Engineer: A tryptophan with a glutamate beside it marks a helical stretch of this type III effector. How does an antibody Fv fit that site?

Target: MGLTQEEYLEELRSGARMRFEDLIELIDDDYDYTPASFTNGETENSVDENQGSAKLFCFAAIHQLTQLETLHCFGQYYQDVLSSPKSDSHANIRNFMTYGWEGLKFDSPVLSRK

Starting Fv: VH: QVQLQQSGPELVRPGASVKMSCKASGYTNVLEAFHWVKQRPGQALEWIGMIFPYNGGVTLNQKFRGKATLNVDKSSNTAYMQLSSLTSEDSAVYYCARGPGSFKYWGQGTTLTVSS VL: DIQMTQSPASLSASVGETVTITCRASENVYNDLTWYQQKQGKSPQLLVYNSKVLGEGVPSRFSGSGSGTQFSLKINSLQPEDFGGYFCQHSISYPFTFGGGTKLEVK

Here is the predicted structure of the unmutated complex.
Amino acid sequence: MGLTQEEYLEELRSGARMRFEDLIELIDDDYDYTPASFTNGETENSVDENQGSAKLFCFAAIHQLTQLETLHCFGQYYQDVLSSPKSDSHANIRNFMTYGWEGLKFDSPVLSRK
Amino acid sequence: QVQLQQSGPELVRPGASVKMSCKASGYTNVLEAFHWVKQRPGQALEWIGMIFPYNGGVTLNQKFRGKATLNVDKSSNTAYMQLSSLTSEDSAVYYCARGPGSFKYWGQGTTLTVSS
Amino acid sequence: DIQMTQSPASLSASVGETVTITCRASENVYNDLTWYQQKQGKSPQLLVYNSKVLGEGVPSRFSGSGSGTQFSLKINSLQPEDFGGYFCQHSISYPFTFGGGTKLEVK
């Protein structure tokens, strides 16, 4: 049993630790998903790459989340990045930390509300 | 190559409403919003709010709740802001801007004068 | 709302000098700090975003630094076109707020 969108956003804004999989479940329940390529800072992601991140970024944009709120949506993977500042892992999180929304470009929508 | 073209200057009476526009050309990122910013001489810029063309979602600075109303026409890629119940405090230059939080693109500004 | 305090409010300098403008946030804004230039009668122009990333086409004599609550914009070897207004802005939370500005004038 997953969180509703309103419940998820309330938890996120309260500063609670989020889980990435809870967000993906919510998105998959509430939205139709279309794969899309996207630019994130210095990385390019094909329609076959990092589509969990694509869903997350589009969800965050739809709800007008700030950079920090969006990073918190990555949940435990954002915490992994914070604890390993010199690693190359989680490139999309690291690029978004550096370049923020300014470095993020989608040419087509990824999510539409069911 | 991105351009934001704002509507021309407005001179209005106290108590009236005004609607100004901002047309974007050359821009294709579906995840970026239109923002509105107020600038009065000698004062810091004030963020009024933003509208997200993707779904029409609006976030307003609480200070402008009831003052500003934001709309967007996706087909013409044009954002609109209506200011109501105008007073002399509303006299300012109003900018539209594009960007997620930092604003790379700015319109030329619309000067609003509310005559006392 | 997060208060952005900029200093100095005005600054006089000569071409070729190096100047530093500072911006303090009343709360942690992490790296969500942007610098703009605004010349008299013109729209603002983006200089630096995410505290230290130069905007497209911005000369390398500009650099941003800082995180958390303390930020600086440094302009090395001032050029005549660098005189004008400078503003910081945070975007960590709504509403976004701006510093009061720094007026950089030729000595």
């Amino acid at each position: 049993m997953g969180l509703t969108q309103e419940e998820y956003l309330e938890e996120l804004r309260s500063g609670a630790r989020m889980r990435f999989e809870d967000l993906i479940e919510l998105i998959d329940d509430d939205y139709d998903y279309t794969p899309a390529s996207f630019t994130n800072g210095e990385t390019e992601n094909s329609v076959d790459e990092n589509q969990g991140s694509a869903k997350l970024f589009c969800f965050a944009a739809i709800h007008q989340l700030t950079q920090l709120e969006t990073l918190h949506c990555f949940g435990q993977y954002y915490q992994d990045v914070l604890s390993s500042p010199k690693s190359d892992s989680h490139a999309n999180i690291r690029n978004f930390m550096t370049y923020g929304w300014e470095g993020l470009k989608f040419d087509s929508p990824v999510l539409s509300r069911k | 190559q991105v351009q934001l073209q704002q509507s021309g200057p407005e001179l209005v009476r106290p108590g009236a409403s005004v609607k100004m526009s901002c047309k974007a050309s050359g821009y294709t990122n579906v995840l970026e919003a239109f923002h509105w910013v107020k600038q009065r001489p000698g004062q810091a810029l004030e963020w009024i709010g933003m509208i997200f063309p993707y779904n029409g979602g609006v976030t307003l600075n609480q200070k402008f709740r009831g003052k500003a109303t934001l709309n967007v026409d996706k087909s013409s890629n044009t954002a609109y802001m209506q200011l109501s119940s105008l007073t002399s405090e509303d006299s300012a230059v109003y900018y539209c801007a594009r960007g997620p939080g930092s604003f790379k693109y700015w319109g030329q500004g619309t000067t609003l004068t509310v005559s006392s | 709302d997060i208060q952005m305090t900029q200093s100095p409010a005005s600054l006089s300098a000569s071409v070729g000098e190096t100047v530093t403008i500072t911006c303090r946030a009343s709360e942690n804004v992490y790296n969500d700090l942007t610098w703009y230039q605004q010349k008299q009668g013109k729209s603002p122009q983006l200089l630096v975003y995410n505290s230290k990333v130069l905007g497209e086409g911005v000369p390398s004599r500009f650099s941003g630094s800082g995180s958390g609550t303390q930020f600086s914009l440094k302009i090395n070897s001032l050029q005549p076109e660098d005189f004008g207004g400078y503003f910081c802005q945070h975007s960590i939370s709504y509403p976004f707020t701006f510093g009061g500005g720094t007026k950089l004038e030729v000595k």

Analyst: Every structure here is a computed prediction, and every effect comes from scoring its interface, not from measurement. Numbering runs sequentially along each chain.

Engineer: What about heavy-chain Y54M, T59R and G101Y together?

Analyst: Tyr54 rests against target Cys58, Ile62 and Pro109 and hydrogen-bonds to the Leu111 backbone. Thr59 bonds to target Gln64, and Gly101 grazes target Glu102. The mutant is inferior by the score. It has no reliable pose, so the cause is unclear.

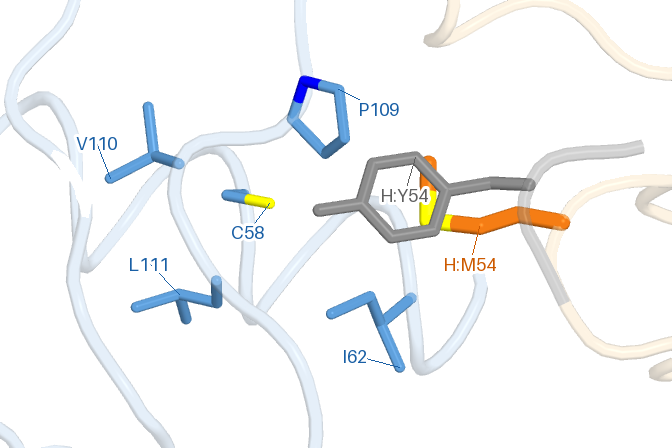
Heavy-chain Y54M near Ile62, Pro109 and Leu111, with the old side chain gray, the new one orange and target residues blue. Each close-up shows one of several predicted models, with close polar atoms joined by dashes; some don't hold up in repeat predictions, and the text doesn't count them.

Engineer: And heavy-chain L31V with light-chain Y30N?

Analyst: Leu31 contacts target Ala61 and Phe106, while Tyr30 leans on target Leu68. The pair is predicted to be neutral. Valine keeps both partners and asparagine only brushes Leu68, suggesting the ring is dispensable here.

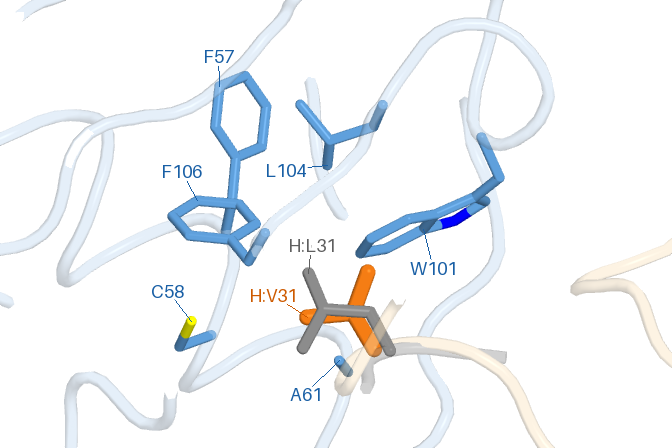
Heavy-chain L31V near target Ala61 and Phe106.

Engineer: How about heavy-chain Y54D with light-chain Y49L and N50I?

Analyst: Besides Tyr54's contacts, this affects Tyr49, lying against target Tyr99 and Glu102, and Asn50, bonded to the target Thr98 backbone. The predicted effect is strongly negative, with no dependable pose. Isoleucine cannot make asparagine's side-chain hydrogen bond, which may contribute.

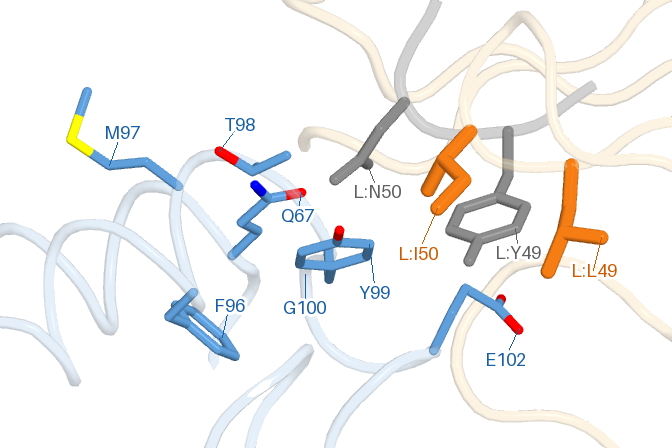
Light-chain N50I and Y49L near target Thr98, Tyr99 and Glu102.

Engineer: What happens with heavy-chain L31T and light-chain N50K?

Analyst: Leu31 sits against target Ala61 and Phe106, and Asn50 bonds to target Thr98. By the model, this mutant is much less likely to bind. Its placement is uncertain; either a hydroxyl among nonpolar neighbors or a long lysine replacing a compact amide could be responsible.

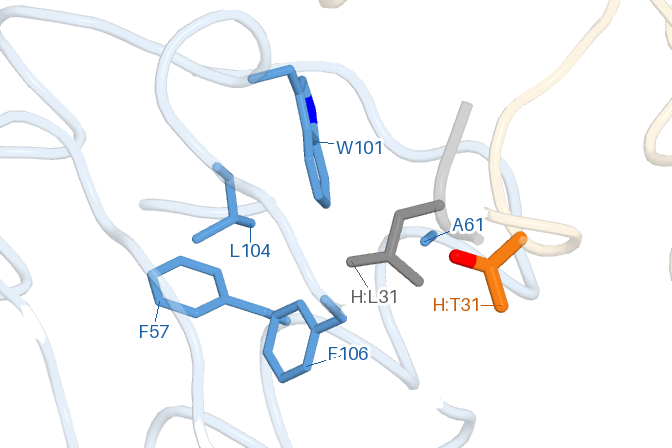
Heavy-chain L31T, overlaid on the parent's pose, near target Ala61 and Phe106.

Engineer: Take heavy-chain Y54F with light-chain I92V.

Analyst: Tyr54 offers a ring and a hydroxyl, while Ile92 touches target Leu68 and bonds through its backbone to target Thr66. The predicted effect is negative. Phenylalanine keeps Ile62 and Pro109 but loses Cys58 and the Leu111 bond, and valine misses Leu68. Heavy-chain Val30 also loses its backbone bond to target Phe106, so several losses may add up.

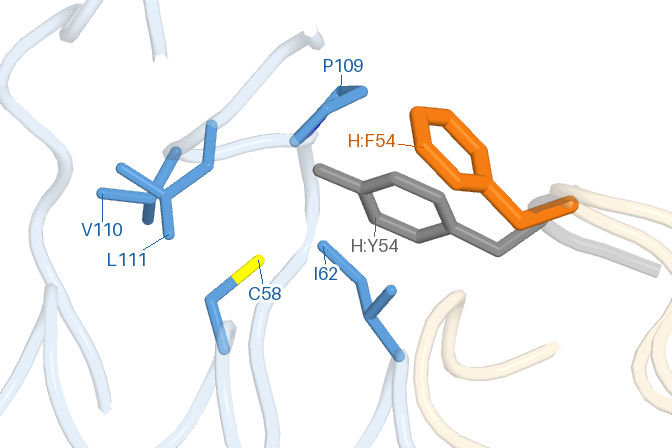
Heavy-chain Y54F near target Ile62, Pro109 and Leu111.

Engineer: What of heavy-chain L31I with light-chain D32E?

Analyst: Leu31 meets target Ala61 and Phe106, and Asp32 meets target Gln67. This mutant is far superior by the score and becomes the parent sequence. Isoleucine adds target Trp101 and Leu104, while glutamate bonds to the target Leu68 backbone, plausibly through its longer reach. Light-chain Asn31 gains a bond to the target Met97 backbone. Neither mutation can take sole credit.

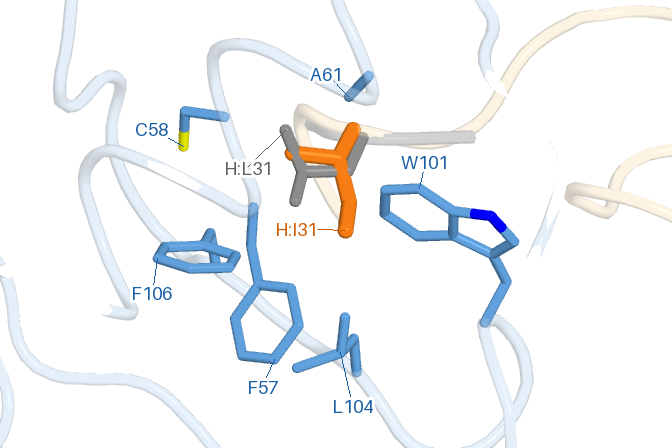
Heavy-chain L31I near target Ala61, Trp101, Leu104 and Phe106.

Engineer: Then heavy-chain I31L with light-chain Y49W?

Analyst: Ile31 contacts target Ala61, Trp101, Leu104 and Phe106; Tyr49 contacts target Tyr99 and Glu102. The combination is predicted to be highly deleterious. Leucine loses Trp101, and the bulkier tryptophan gains no partner. Those modest changes don't explain so large a drop.

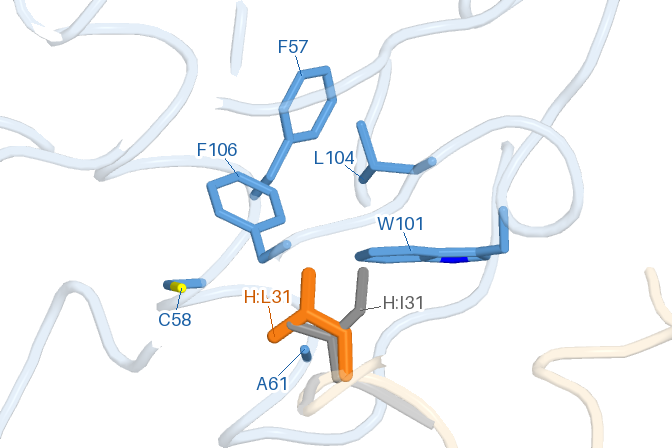
Heavy-chain I31L near target Trp101, Leu104 and Phe106.

Engineer: How do light-chain N31Y and N50F fare?

Analyst: Asn31 bonds to the target Met97 backbone, and Asn50 to target Gln67 and the Thr98 backbone. Binding becomes much less likely, by the model, and no pose is trustworthy. Large rings probably suit these polar contacts poorly.

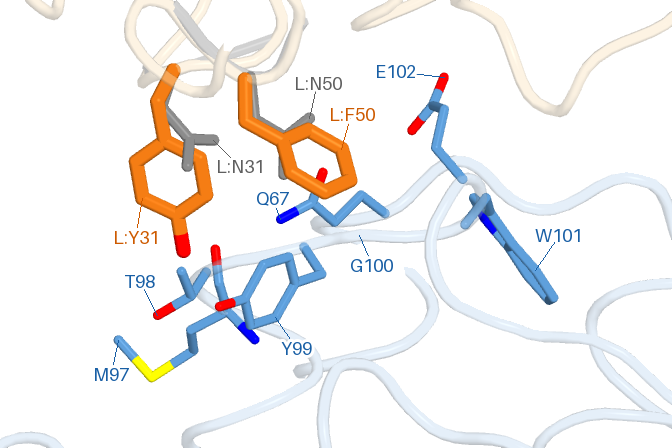
Light-chain N50F and N31Y, overlaid on the parent's pose, near target Gln67, Met97 and Thr98.

Engineer: And heavy-chain S102H with light-chain Y30M and Y49K?

Analyst: Ser102 hydrogen-bonds to target Glu102 through both backbone and side chain. Tyr30 touches target Leu68, and Tyr49 touches target Tyr99 and Glu102. The mutant is far inferior by the score, with no settled pose. Placing lysine near the glutamate apparently isn't enough.

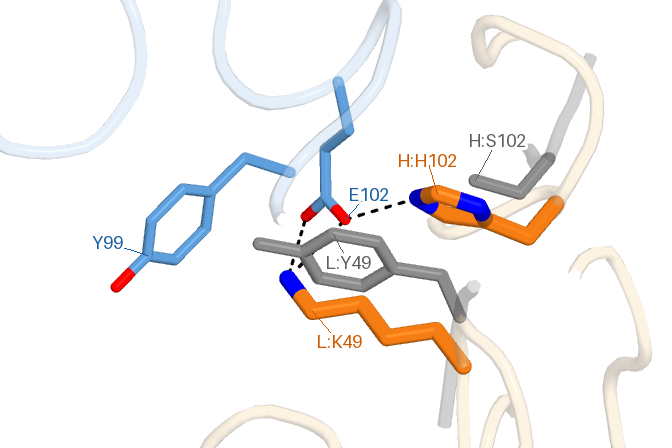
Light-chain Y49K and heavy-chain S102H near target Tyr99 and Glu102.

Engineer: What about heavy-chain Y54G and S102Q?

Analyst: Tyr54 now touches target Pro109 and bonds to the Leu111 backbone, while Ser102 bonds to target Glu102. The score is essentially unchanged. Glycine loses contact, and glutamine rests against Glu102 without bonding. Gains elsewhere may compensate: heavy-chain Lys104 reaches Glu102, and light-chain Ile92 and Tyr94 engage target Thr66.

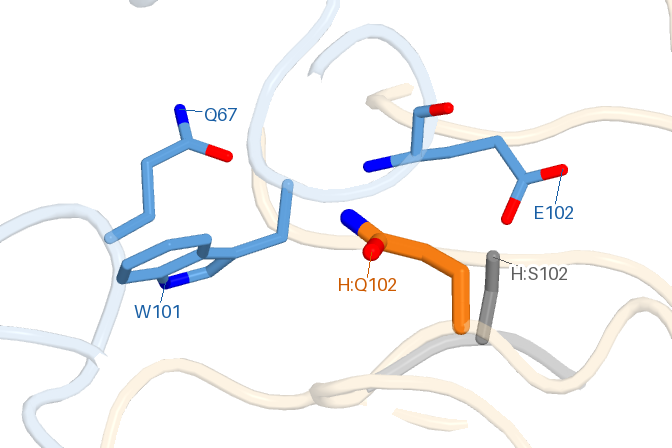
Heavy-chain S102Q near target Trp101 and Glu102.

Engineer: Consider heavy-chain P100Q and G101K.

Analyst: Pro100 lies against target Trp101 and Glu102, and Gly101 hardly reaches Glu102. The predicted effect is positive, making this the parent sequence. Glutamine bonds to the target backbone at Trp101 and Leu104, and lysine at Leu65. Both flank Trp101 and bond to Glu102 through their own backbones. These additions seem to outweigh bonds lost by heavy-chain Ser102 and light-chain Asn31 and Glu32.

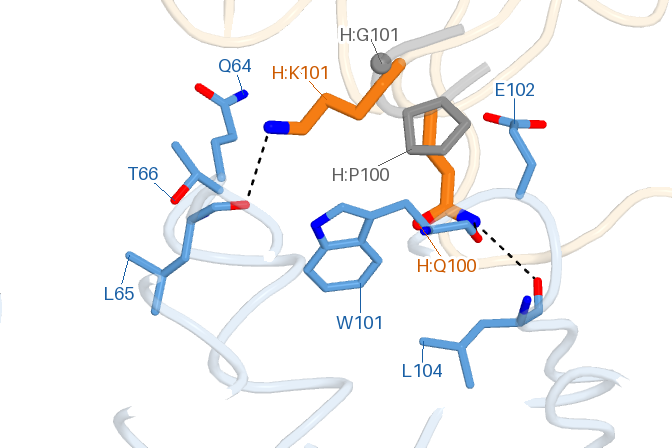
Heavy-chain P100Q and G101K near target Leu65, Trp101, Glu102 and Leu104.

Engineer: What do heavy-chain N29D and I31L do?

Analyst: Asn29 bonds to the target backbone at Leu104 and Phe106 and touches Lys105. Ile31 contacts target Ala61, Trp101, Leu104 and Phe106. The model finds this mutant far less likely to bind. Aspartate loses the Leu104 bond, probably because it lacks the amide's hydrogen donor, and leucine retains only Ala61 and Phe106.

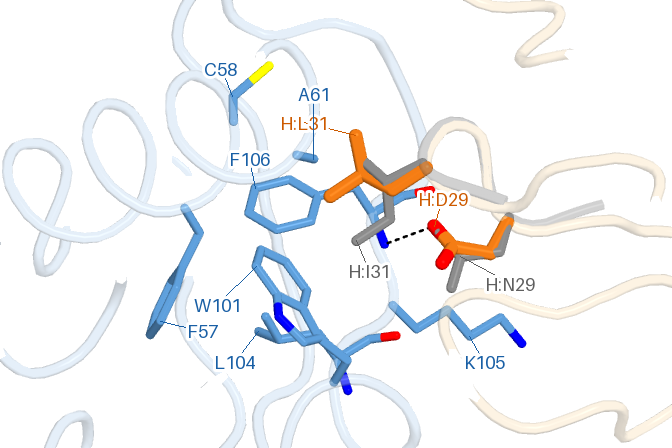
Heavy-chain I31L and N29D near target Trp101, Leu104 and Phe106.

Engineer: And heavy-chain G99L with light-chain Y30G?

Analyst: Gly99 skims target Glu102, and Tyr30 covers target Leu68. This is predicted to be deleterious. Leucine presses against Glu102, the new glycine leaves Leu68, and heavy-chain Gln100 loses its bond to target Trp101. A nonpolar group beside a charge may be poor compensation.

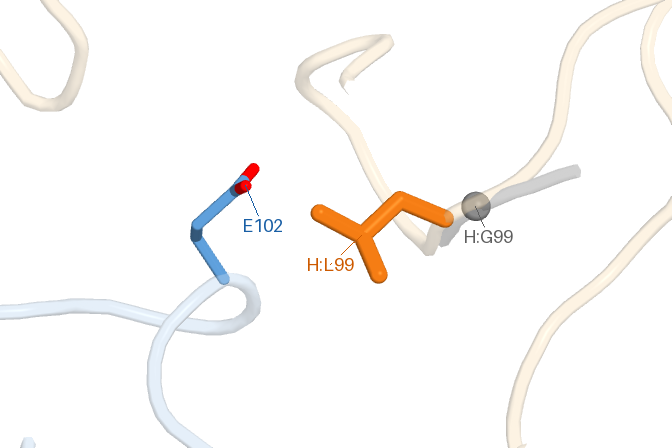
Heavy-chain G99L beside target Glu102.

Engineer: How about light-chain Y30F, Y49N and Y94K?

Analyst: These tyrosines respectively touch target Leu68, Tyr99 with Glu102, and Gln64, the last also through a hydrogen bond. The predicted effect is neutral. Phenylalanine keeps Leu68, asparagine keeps only Glu102, and lysine still bonds to Gln64. New bonds from light-chain Asn31 and Asn50 to target Gln67 may offset those lost by heavy-chain Gln100.

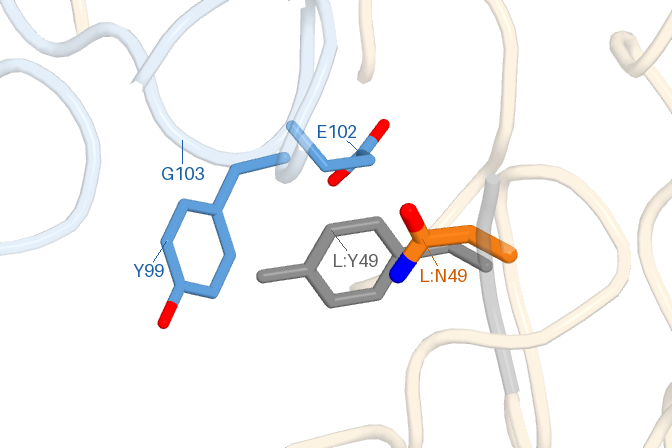
Light-chain Y49N near target Tyr99 and Glu102.

Engineer: What about heavy-chain I31L and K104D with light-chain L33F?

Analyst: Ile31 contacts target Ala61, Trp101, Leu104 and Phe106, whereas Lys104 and Leu33 have no lasting target contact. The mutant is superior by the score and becomes the parent sequence. Leucine keeps only Phe106, the other two still make no steady contact, and light-chain Glu32 gains target Thr66. Contacts don't explain the improvement; indirect effects on loop shape are possible.

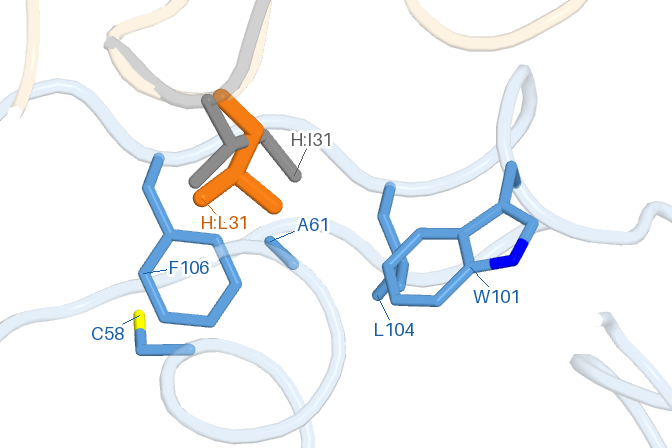
Heavy-chain I31L near target Ala61, Trp101 and Phe106.

Engineer: And heavy-chain Q100F with S102H?

Analyst: Gln100 bonds to the target backbone at Trp101 and Leu104, and Ser102's backbone bonds to target Glu102. The predicted effect is sharply negative, and the pose is unresolved. Phenylalanine cannot reproduce the amide's bonds, and histidine may fit badly.

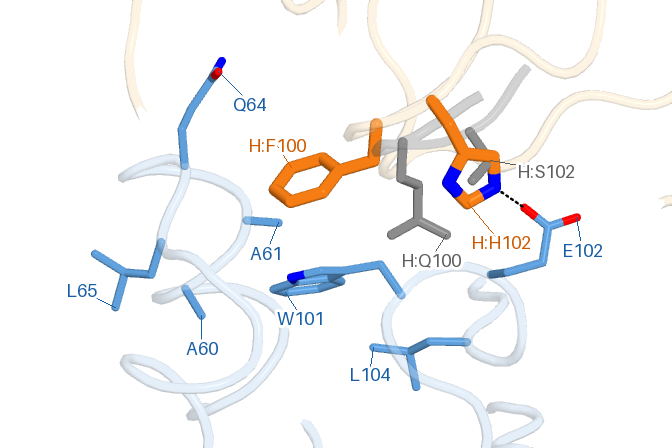
Heavy-chain Q100F and S102H near target Trp101, Glu102 and Leu104.

Engineer: Which design comes out best overall?

Analyst: It carries heavy-chain P100Q, G101K and K104D and light-chain D32E and L33F, with heavy-chain position 31 back at leucine. It is far superior to the start by the score, with a confidently predicted interface.

Final Fv: VH: QVQLQQSGPELVRPGASVKMSCKASGYTNVLEAFHWVKQRPGQALEWIGMIFPYNGGVTLNQKFRGKATLNVDKSSNTAYMQLSSLTSEDSAVYYCARGQKSFDYWGQGTTLTVSS VL: DIQMTQSPASLSASVGETVTITCRASENVYNEFTWYQQKQGKSPQLLVYNSKVLGEGVPSRFSGSGSGTQFSLKINSLQPEDFGGYFCQHSISYPFTFGGGTKLEVK

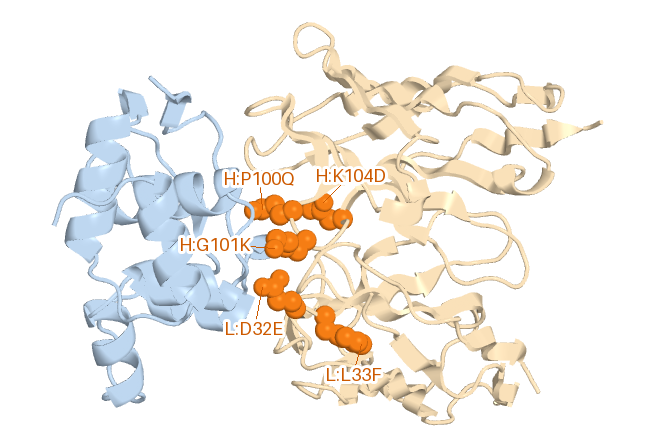
The final complex, with the target pale blue, the binder pale orange and side chains differing from the start as orange spheres.

Engineer: So what does this target want?

Analyst: The predictions favor side chains that hydrogen-bond to its exposed backbone: heavy-chain Asn29, Gln100 and Lys101, and light-chain Glu32 and Asn50. Gln100 and Lys101 also flank target Trp101, while heavy-chain Ser102 meets Glu102. Nonpolar heavy-chain Val30 and Leu31 cover target Phe106, with leucine versus isoleucine at 31 depending on context. Heavy-chain Tyr54 and light-chain Tyr30 and Tyr49 supply aromatic packing, though each is replaceable in some combination.

Since mutations come in groups, the warnings are tentative. The predictions favor keeping the amides at heavy-chain 29 and 100 and light-chain 50, and avoiding histidine at heavy-chain 102.